# A nanobody on NusG, residue by residue

A tyrosine sits in a surface loop of the bacterial transcription factor NusG, offering both an aromatic ring for packing and a hydroxyl for hydrogen bonding. This study followed a nanobody modelled against that tyrosine and the neighbouring strands, loops and helix. All structures and outcomes were computed, so experiments might tell a different story.

NusG target: MAHRWYIVHTYSGFEEKVKKALEERIKQFGKEEFFSEILVPTEKVIEIVKGEKRTTSRRFYPGYILVKMELNDETWHLVRNTPKVTGFVGGQKPIPLPEEEAQKIIDRVREGAVKPRPKYQFEPGDRVRVIEGPFANFHGVVDEVKPEKGKVRVLVSIFGRETPVELEFSHITKI

Starting nanobody: DVQLVESGGGLVQPGGSLRLSCAASESISSDQIWAWYRQGPGEQRELVAVILDPGVTFYADSVKGRFTISRDNAKNMVYLLMSNLRPEDTAVYYCNRLENSPWGQGTQVTVSS

The two are predicted to dock like this:
């Protein structure tokens, strides 16, 4: 039987622990021939926090892992009974992810491991919502980006008036 | 909790097309995986289409090549474009964040000659 990619839901934050636990369980049950790969979709990102550059890892699908496997009753239960797994995407009838689509995710993981990407990519004209600070929940438009300082000037709309406010990247989100 | 409102269903002839919409009460972000499900008369709800991001989608074999899932994060919307509809596509259609939200009421699609 051909191995196919499936998406498995886990508790968020436990993706690496689930991968390790599943690898151990596969060995314990002697089912290595039914599993090819377990992928936690992460990438390295660069961010500026308080003027300092740092590299961190980001899970770009939090709470999900990809498993290339042969699906049958035994392997389904082996995965499902792994601690912190809530189930396959599709439940009792998992839908396999086509190889072409899985390759896009694999390529992103490989590229992110070698060439970290900026965590925040704002441009003038972007519409944003403020998520922290005294202007939380207000909307605005990016006016100027200061990437080396990790800051952005946003024209925040307050009751129909635009107010320029300098905000950290982490305090806004694109809408 | 995210509230989900499905719309766009209706009565259509075999071979017809419909576009379903899903409005989410909270912001949709690129790190969320969204899906459409359907439930036919007397059947269990089944997964139909999944979108991980605009370039990564996949489908149940029964609808592959006929349905297209998409999303517009800025509008908090998820869509399902259905074409070449068949009587067996008759069902109530639901959207969800891979079952991580309370289900909406769904939208009825009926394919009948």
């Amino acid at each position: 039987m051909a191995h196919r990619w499936y998406i498995v839901h886990t508790y968020s934050g436990f993706e690496e622990k689930v991968k390790k636990a599943l690898e151990e369980r596969i060995k314990q049950f002697g089912k290595e021939e039914f599993f090819s790969e377990i992928l936690v979709p992460t990438e390295k990102v660069i961010e500026i926090v308080k003027g300092e550059k740092r590299t961190t890892s980001r899970r770009f699908y939090p709470g999900y892992i990809l498993v290339k496997m042969e699906l049958n009753d035994e392997t389904w239960h082996l995965v499902r009974n792994t601690p912190k797994v809530t189930g396959f995407v599709g439940g009792q009838k998992p839908i396999p992810l086509p190889e072409e689509e899985a390759q896009k995710i694999i390529d992103r993981v490989r590229e992110g491991a070698v060439k970290p990407r900026p965590k925040y990519q704002f441009e003038p004209g972007d519409r944003v919502r403020v998520i922290e600070g005294p202007f939380a929940n207000f909307h605005g438009v990016v006016d100027e980006v200061k990437p080396e300082k990790g800051k952005v000037r946003v024209l925040v709309s307050i009751f129909g008036r635009e107010t320029p406010v300098e905000l950290e990247f982490s305090h806004i989100t694109k809408i | 909790d995210v509230q989900l409102v499905e719309s766009g269903g209706g009565l259509v002839q075999p071979g017809g097309s419909l576009r379903l919409s899903c409005a989410a009460s909270e912001s949709i972000s690129s790190d969320q995986i969204w899906a459409w499900y359907r439930q036919g008369p007397g059947e269990q709800r089944e997964l139909v289409a999944v979108i991980l991001d605009p370039g990564v989608t996949f489908y149940a074999d029964s609808v592959k090549g006929r349905f297209t899932i998409s999303r517009d994060n800025a509008k908090n919307m998820v869509y399902l474009l259905m074409s070449n509809l068949r009587p067996e596509d008759t069902a109530v259609y639901y959207c969800n964040r891979l079952e991580n939200s309370p289900w909406g009421q769904g939208t009825q699609v009926t394919v009948s000659s």

Residues are numbered sequentially along each chain, without an antibody numbering scheme. Every change was made in the nanobody, and each variant was compared with the current lead, initially the starting design.

## CDR2 and the tyrosine loop

The first variant carried L52Y in CDR2, where leucine had rested against the target's I7 and its loop tyrosine, Y61. It was far inferior by the score. No binding pose could be predicted with confidence, perhaps because a rigid ring with a polar tip did not fit between these hydrophobic side chains.

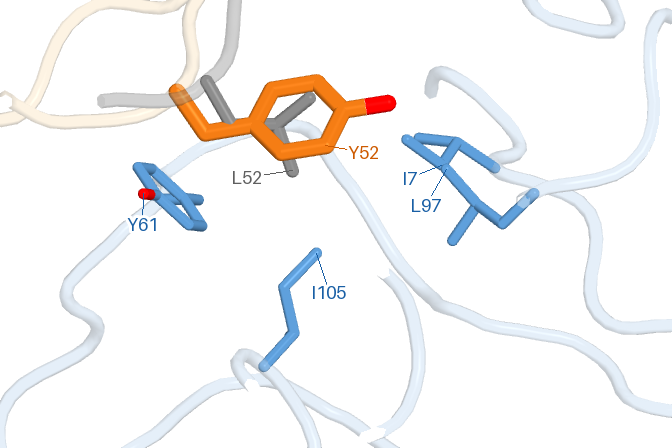
L52Y is shown near target I7, Y61, L97 and I105, with the old side chain gray, the new one orange and target residues blue. Dashes in these pictures mark polar contacts in a single prediction; a bond that most other predictions lack is treated as absent in the text.

L52F replaced the same leucine, against target I7 and Y61, with a ring lacking the hydroxyl. The score placed this variant below the current lead. Phenylalanine kept both contacts, which suggested that hydrophobic character was not enough and that shape also mattered.

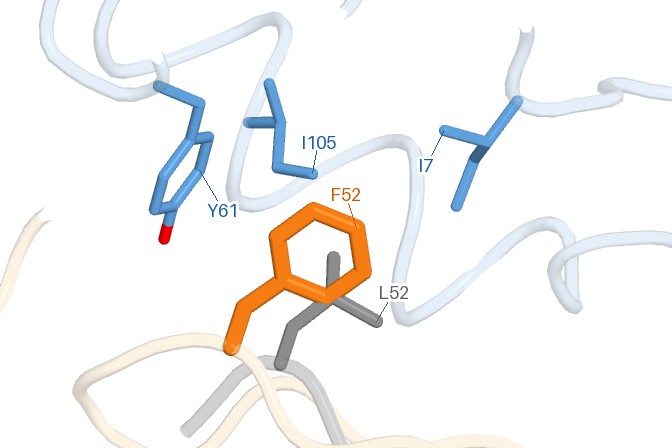
L52F is shown with target I7, Y61 and I105.

G55D added an acidic side chain to a CDR2 glycine whose backbone hydrogen-bonded to K104 in the target's helix. The result was about level, and the change was not kept. The backbone bond persisted, and binder E99 gained packing and a hydrogen bond with target H9. Aspartate formed no salt bridge with the lysine, which may explain the lack of benefit.

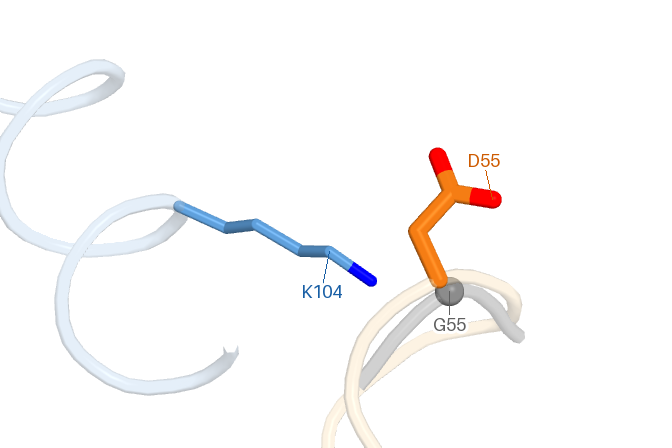
G55D is shown beside target K104.

Nearby, D53 hydrogen-bonded to target Y61, and D53N exchanged its carboxylate for a neutral amide. This variant was inferior. Asparagine only grazed target Y61 and R108, possibly because an amide is a weaker hydrogen-bond acceptor and lacks the charge to complement a nearby arginine.

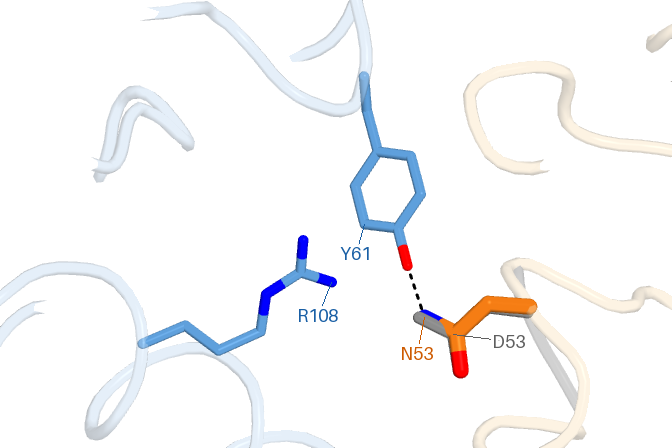
D53N is shown with target Y61 and R108.

## CDR3 and the strands

In CDR3, L98 lay against target Y64 and V89, and L98D put a short acid in its place. The variant proved superior by the score and became the current lead. Aspartate touched target H9 instead. Elsewhere, binder I33 traded target Y61 for I7, binder A60 met target I95, and binder E99 hydrogen-bonded to the backbone of target G90. The gain may have come from this wider resettling more than from the aspartate's own contact.

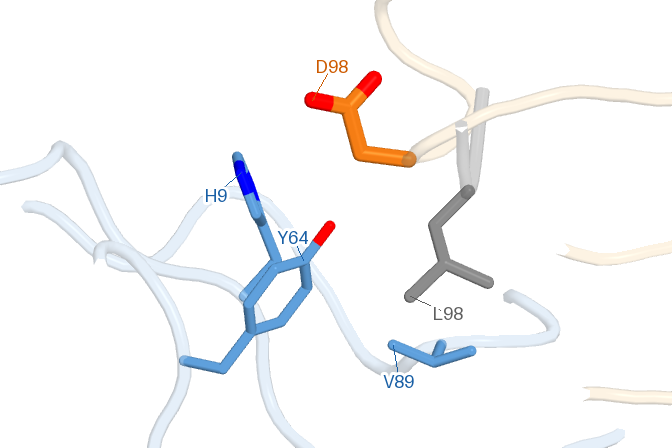
L98D is shown with target H9, Y64 and V89.

## The proline-rich loop

F58E placed a charge in CDR2 where phenylalanine had covered target I7 and the loop segment I95, P96, L97 and P98. By the score, it was inferior by a wide margin. The prediction yielded no reliable pose. This nonpolar patch probably offered nothing to repay a carboxylate for shedding its water.

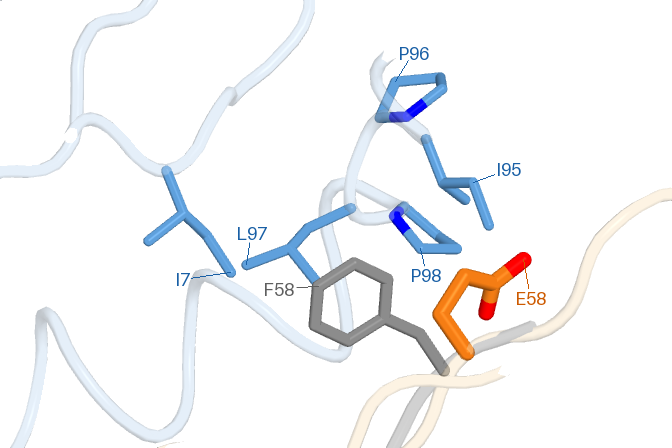
F58E is shown with target I7 and I95 to P98.

## CDR1 and the helix

S29L altered a CDR1 serine that had no persistent contact with NusG. The variant was roughly equivalent to the current lead and was set aside. Leucine found no lasting partner either, so its extra hydrophobic surface apparently went unused. Binder A60 and E99 lost their links to target I95 and G90, respectively, at no evident cost.

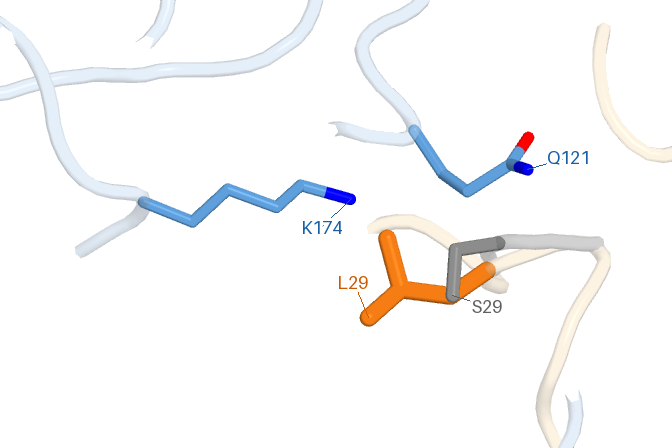
S29L is shown with target Q121 and K174, the old binder laid onto the new pose.

In the current lead, V56 of CDR2 touched only target K104, and V56I enlarged it by one carbon. The score rated this variant superior, making it the current lead. Isoleucine reached target E101 and I105 as well as K104. Charged residues have nonpolar stems, and these, together with I105, likely made a suitable bed for a slightly longer aliphatic group.

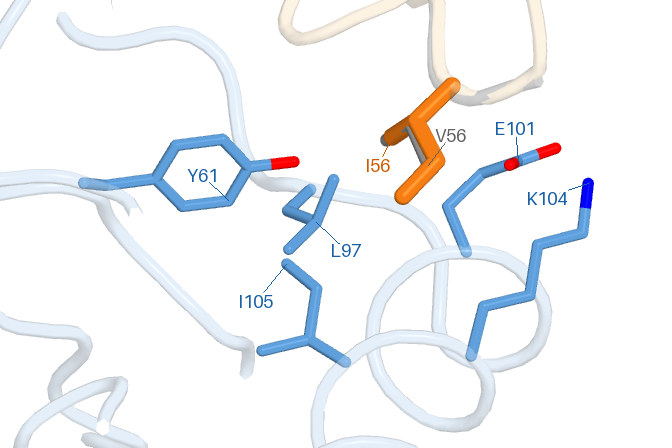
V56I is shown with target Y61, L97, E101, K104 and I105, the old binder laid onto the new pose.

S27F introduced a ring at another CDR1 serine without a stable partner. The score was essentially unchanged, and serine stayed. Phenylalanine lay against target R129 and I131, while binder A74 met target I175. These residues belong to the C-terminal part of NusG, outside the main site, and touching them seemed to add little.

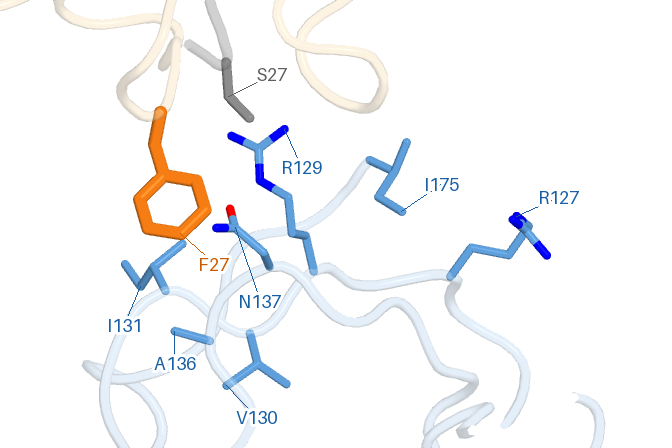
S27F is shown among target residues including R129, I131 and I175.

## From the proline-rich loop to the helix

F58N put a small amide in place of the ring spanning target I7 and I95 to P98. It was inferior to the current lead. Asparagine hydrogen-bonded to the backbone of target P96 and still touched L97 and P98, but neither it nor binder I33 reached target I7, and its contact with I95 was gone. The new bond probably made up for only part of the lost packing.

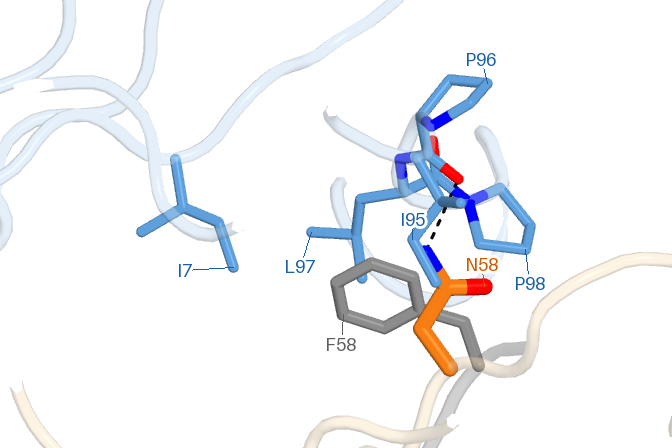
F58N is shown with target I7 and I95 to P98.

I56Y brought an aromatic side chain to the position lying on target E101, K104 and I105. The score marked it as greatly inferior. Tyrosine kept K104 and I105 but lost E101, and binder D53 and G55 lost their hydrogen bonds to target Y61 and K104. In CDR3, E99 gained packing on target V89, and N100 bonded to the backbone of target T86. The ring may have been too bulky for CDR2 to sit well against the helix.

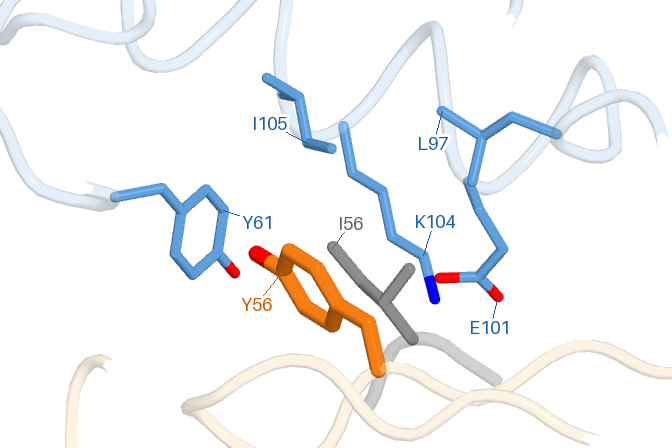
I56Y is shown with target Y61, L97, E101, K104 and I105.

## The glycine loop

E99 of CDR3 hydrogen-bonded to the backbone of target G90 and G91 and lay against G90, and E99T shortened it and removed its charge. The two designs scored about alike, so glutamate was retained. Threonine merely brushed target T86 and F88, but framework residue Y37 of the binder now packed and hydrogen-bonded at G90. One polar partner for this exposed backbone may have stood in for another.

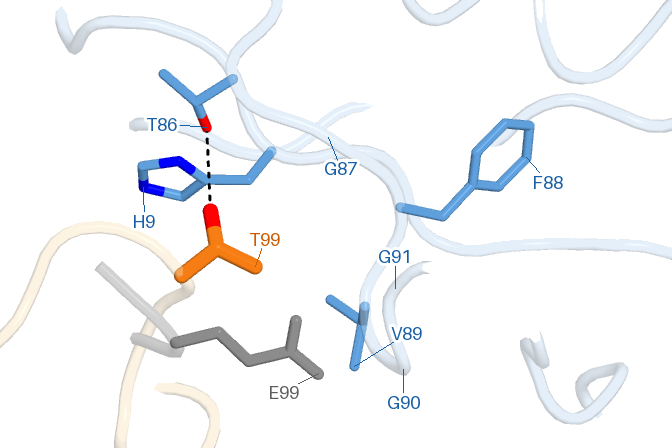
E99T is shown with target residues including T86, F88, G90 and G91.

## Between I7 and Y61 of the target

L52P replaced the leucine touching target I7 and Y61 with proline. The variant came out inferior by the score. Proline kept Y61 but no longer reached I7. It was probably too short to bridge the pair, and it may also have strained the CDR2 backbone.

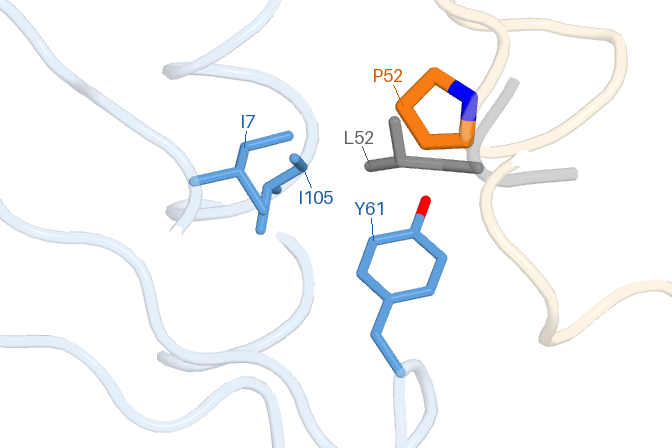
L52P is shown with target I7, Y61 and I105.

L52M offered the same two target residues an unbranched side chain in place of leucine. Superior by the score, this variant became the current lead. Methionine touched both, and binder I33 regained target Y61. Binder D53 now bonded to Y61 through the backbone instead of its earlier hydrogen bond, and binder G55 lost its bond to target K104. A flexible chain could plausibly fit a space that suited neither aromatic rings nor proline.

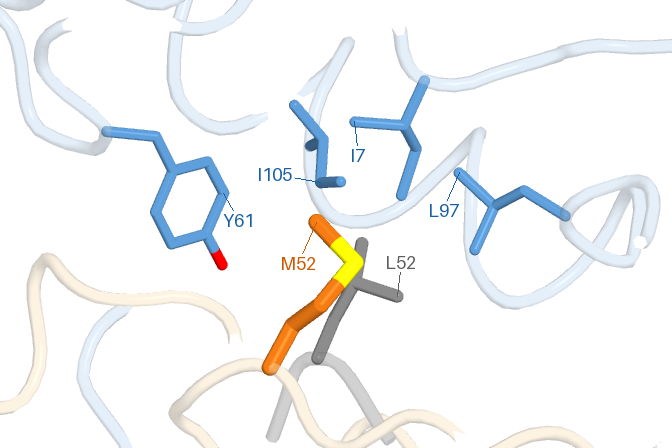
L52M is shown with target I7, Y61, L97 and I105.

## CDR3 beside the target's Y64

R97L changed a CDR3 arginine that had a backbone hydrogen bond to target Y64. The score judged it inferior. Leucine scarcely reached Y64, and binder I33 and E99 lost their packing on target Y61 and G90, respectively. Since the lost bond involved backbone, the arginine side chain may have helped indirectly, by holding the loop in shape.

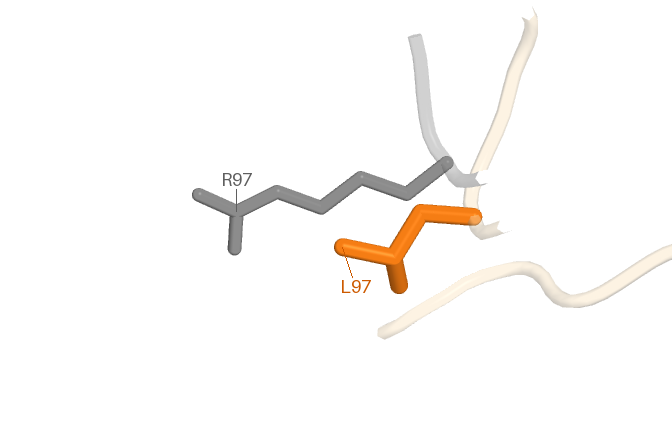
R97L is shown with no target residue close enough to be drawn.

D98L restored the original leucine at a position where aspartate by then made only marginal contact with target H9. This variant was inferior to the current lead. Leucine recovered target Y64 and V89 and made a backbone hydrogen bond to Y64, but binder I33 lost target I7, and binder E99 lost its packing on target G90. As with the forward change, the effect on neighbours seemed to outweigh the residue's own contacts.

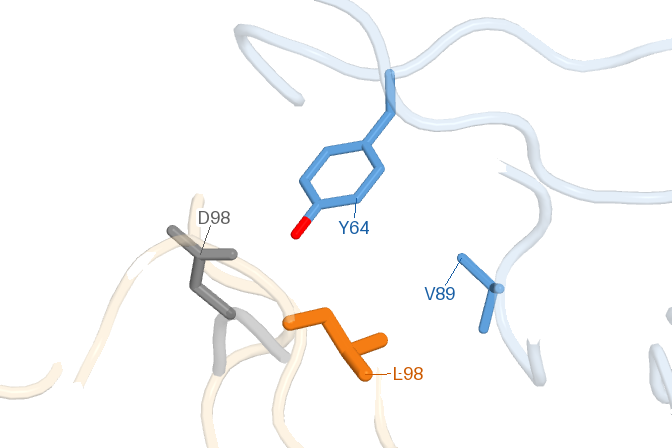
D98L is shown with target Y64 and V89, the old binder laid onto the new pose.

## The patch from I7 to P98 of the target

F58M exchanged the ring covering target I7 and I95 to P98 for a flexible hydrophobic chain. It was far inferior by the score. Methionine held I7, I95 and L97 but missed both prolines, and binder I33 lost target Y61. Aromatic faces stack well on proline rings, an interaction methionine probably could not replace.

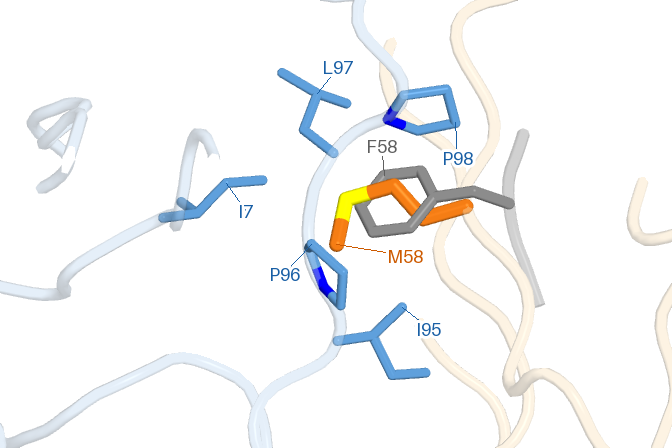
F58M is shown with target I7 and I95 to P98.

F58L set a branched aliphatic group against the same patch in place of phenylalanine. Here too the score showed a much inferior design. Leucine touched only target I95 and L97, while binder I33 lost target I7 and Y61. Asparagine had cost less in an earlier lead, perhaps thanks to its hydrogen bond, so hydrophobicity alone did not appear to satisfy this position.

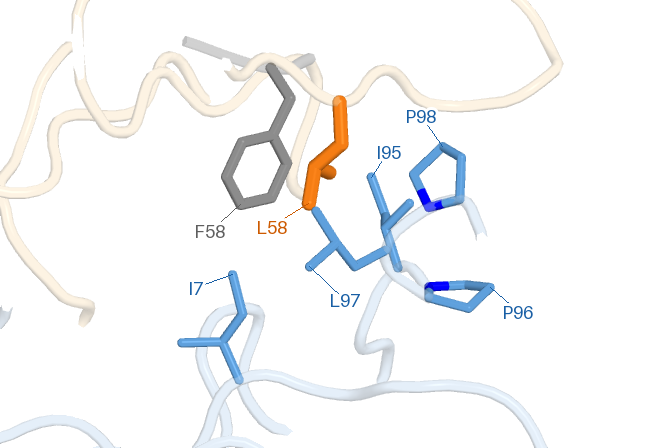
F58L is shown with target I7 and I95 to P98.

## The whole interface

The best design combined L98D, V56I and L52M. It was far superior to the starting nanobody by the score, and its interface was predicted with confidence.

Final nanobody: DVQLVESGGGLVQPGGSLRLSCAASESISSDQIWAWYRQGPGEQRELVAVIMDPGITFYADSVKGRFTISRDNAKNMVYLLMSNLRPEDTAVYYCNRDENSPWGQGTQVTVSS

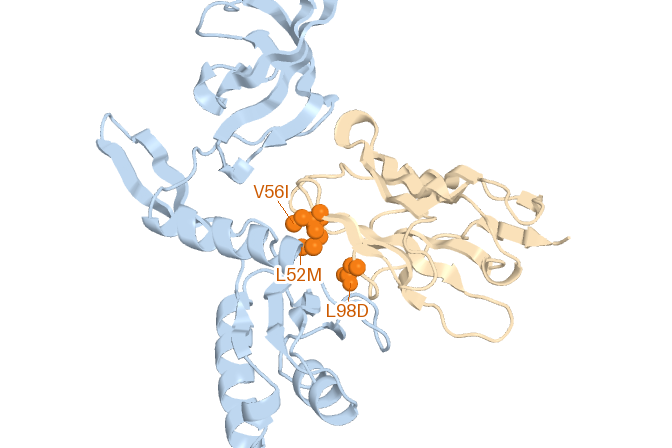
The final complex is shown with the target pale blue, the binder pale orange and the side chains that differ from the start as orange spheres.

The predictions favored a hydrophobic core built on CDR2, with a particular shape at each binder position: a phenylalanine ring at 58 across target I7 and I95 to P98, a flexible methionine at 52 against target I7 and Y61, and a compact isoleucine at 56 on the helix. Binder I33 and L47, never varied, extended this surface toward target Y64 and V89.

Around that core, the predictions preferred aspartate at binder positions 53 and 98 and arginine at 97, the last two probably for indirect reasons. The changes tried at 27, 29, 55 and 99 made little difference. They argued against aromatic bulk at 52 or 56, proline at 52, and every tested replacement of the ring at 58, whether charged, polar or hydrophobic.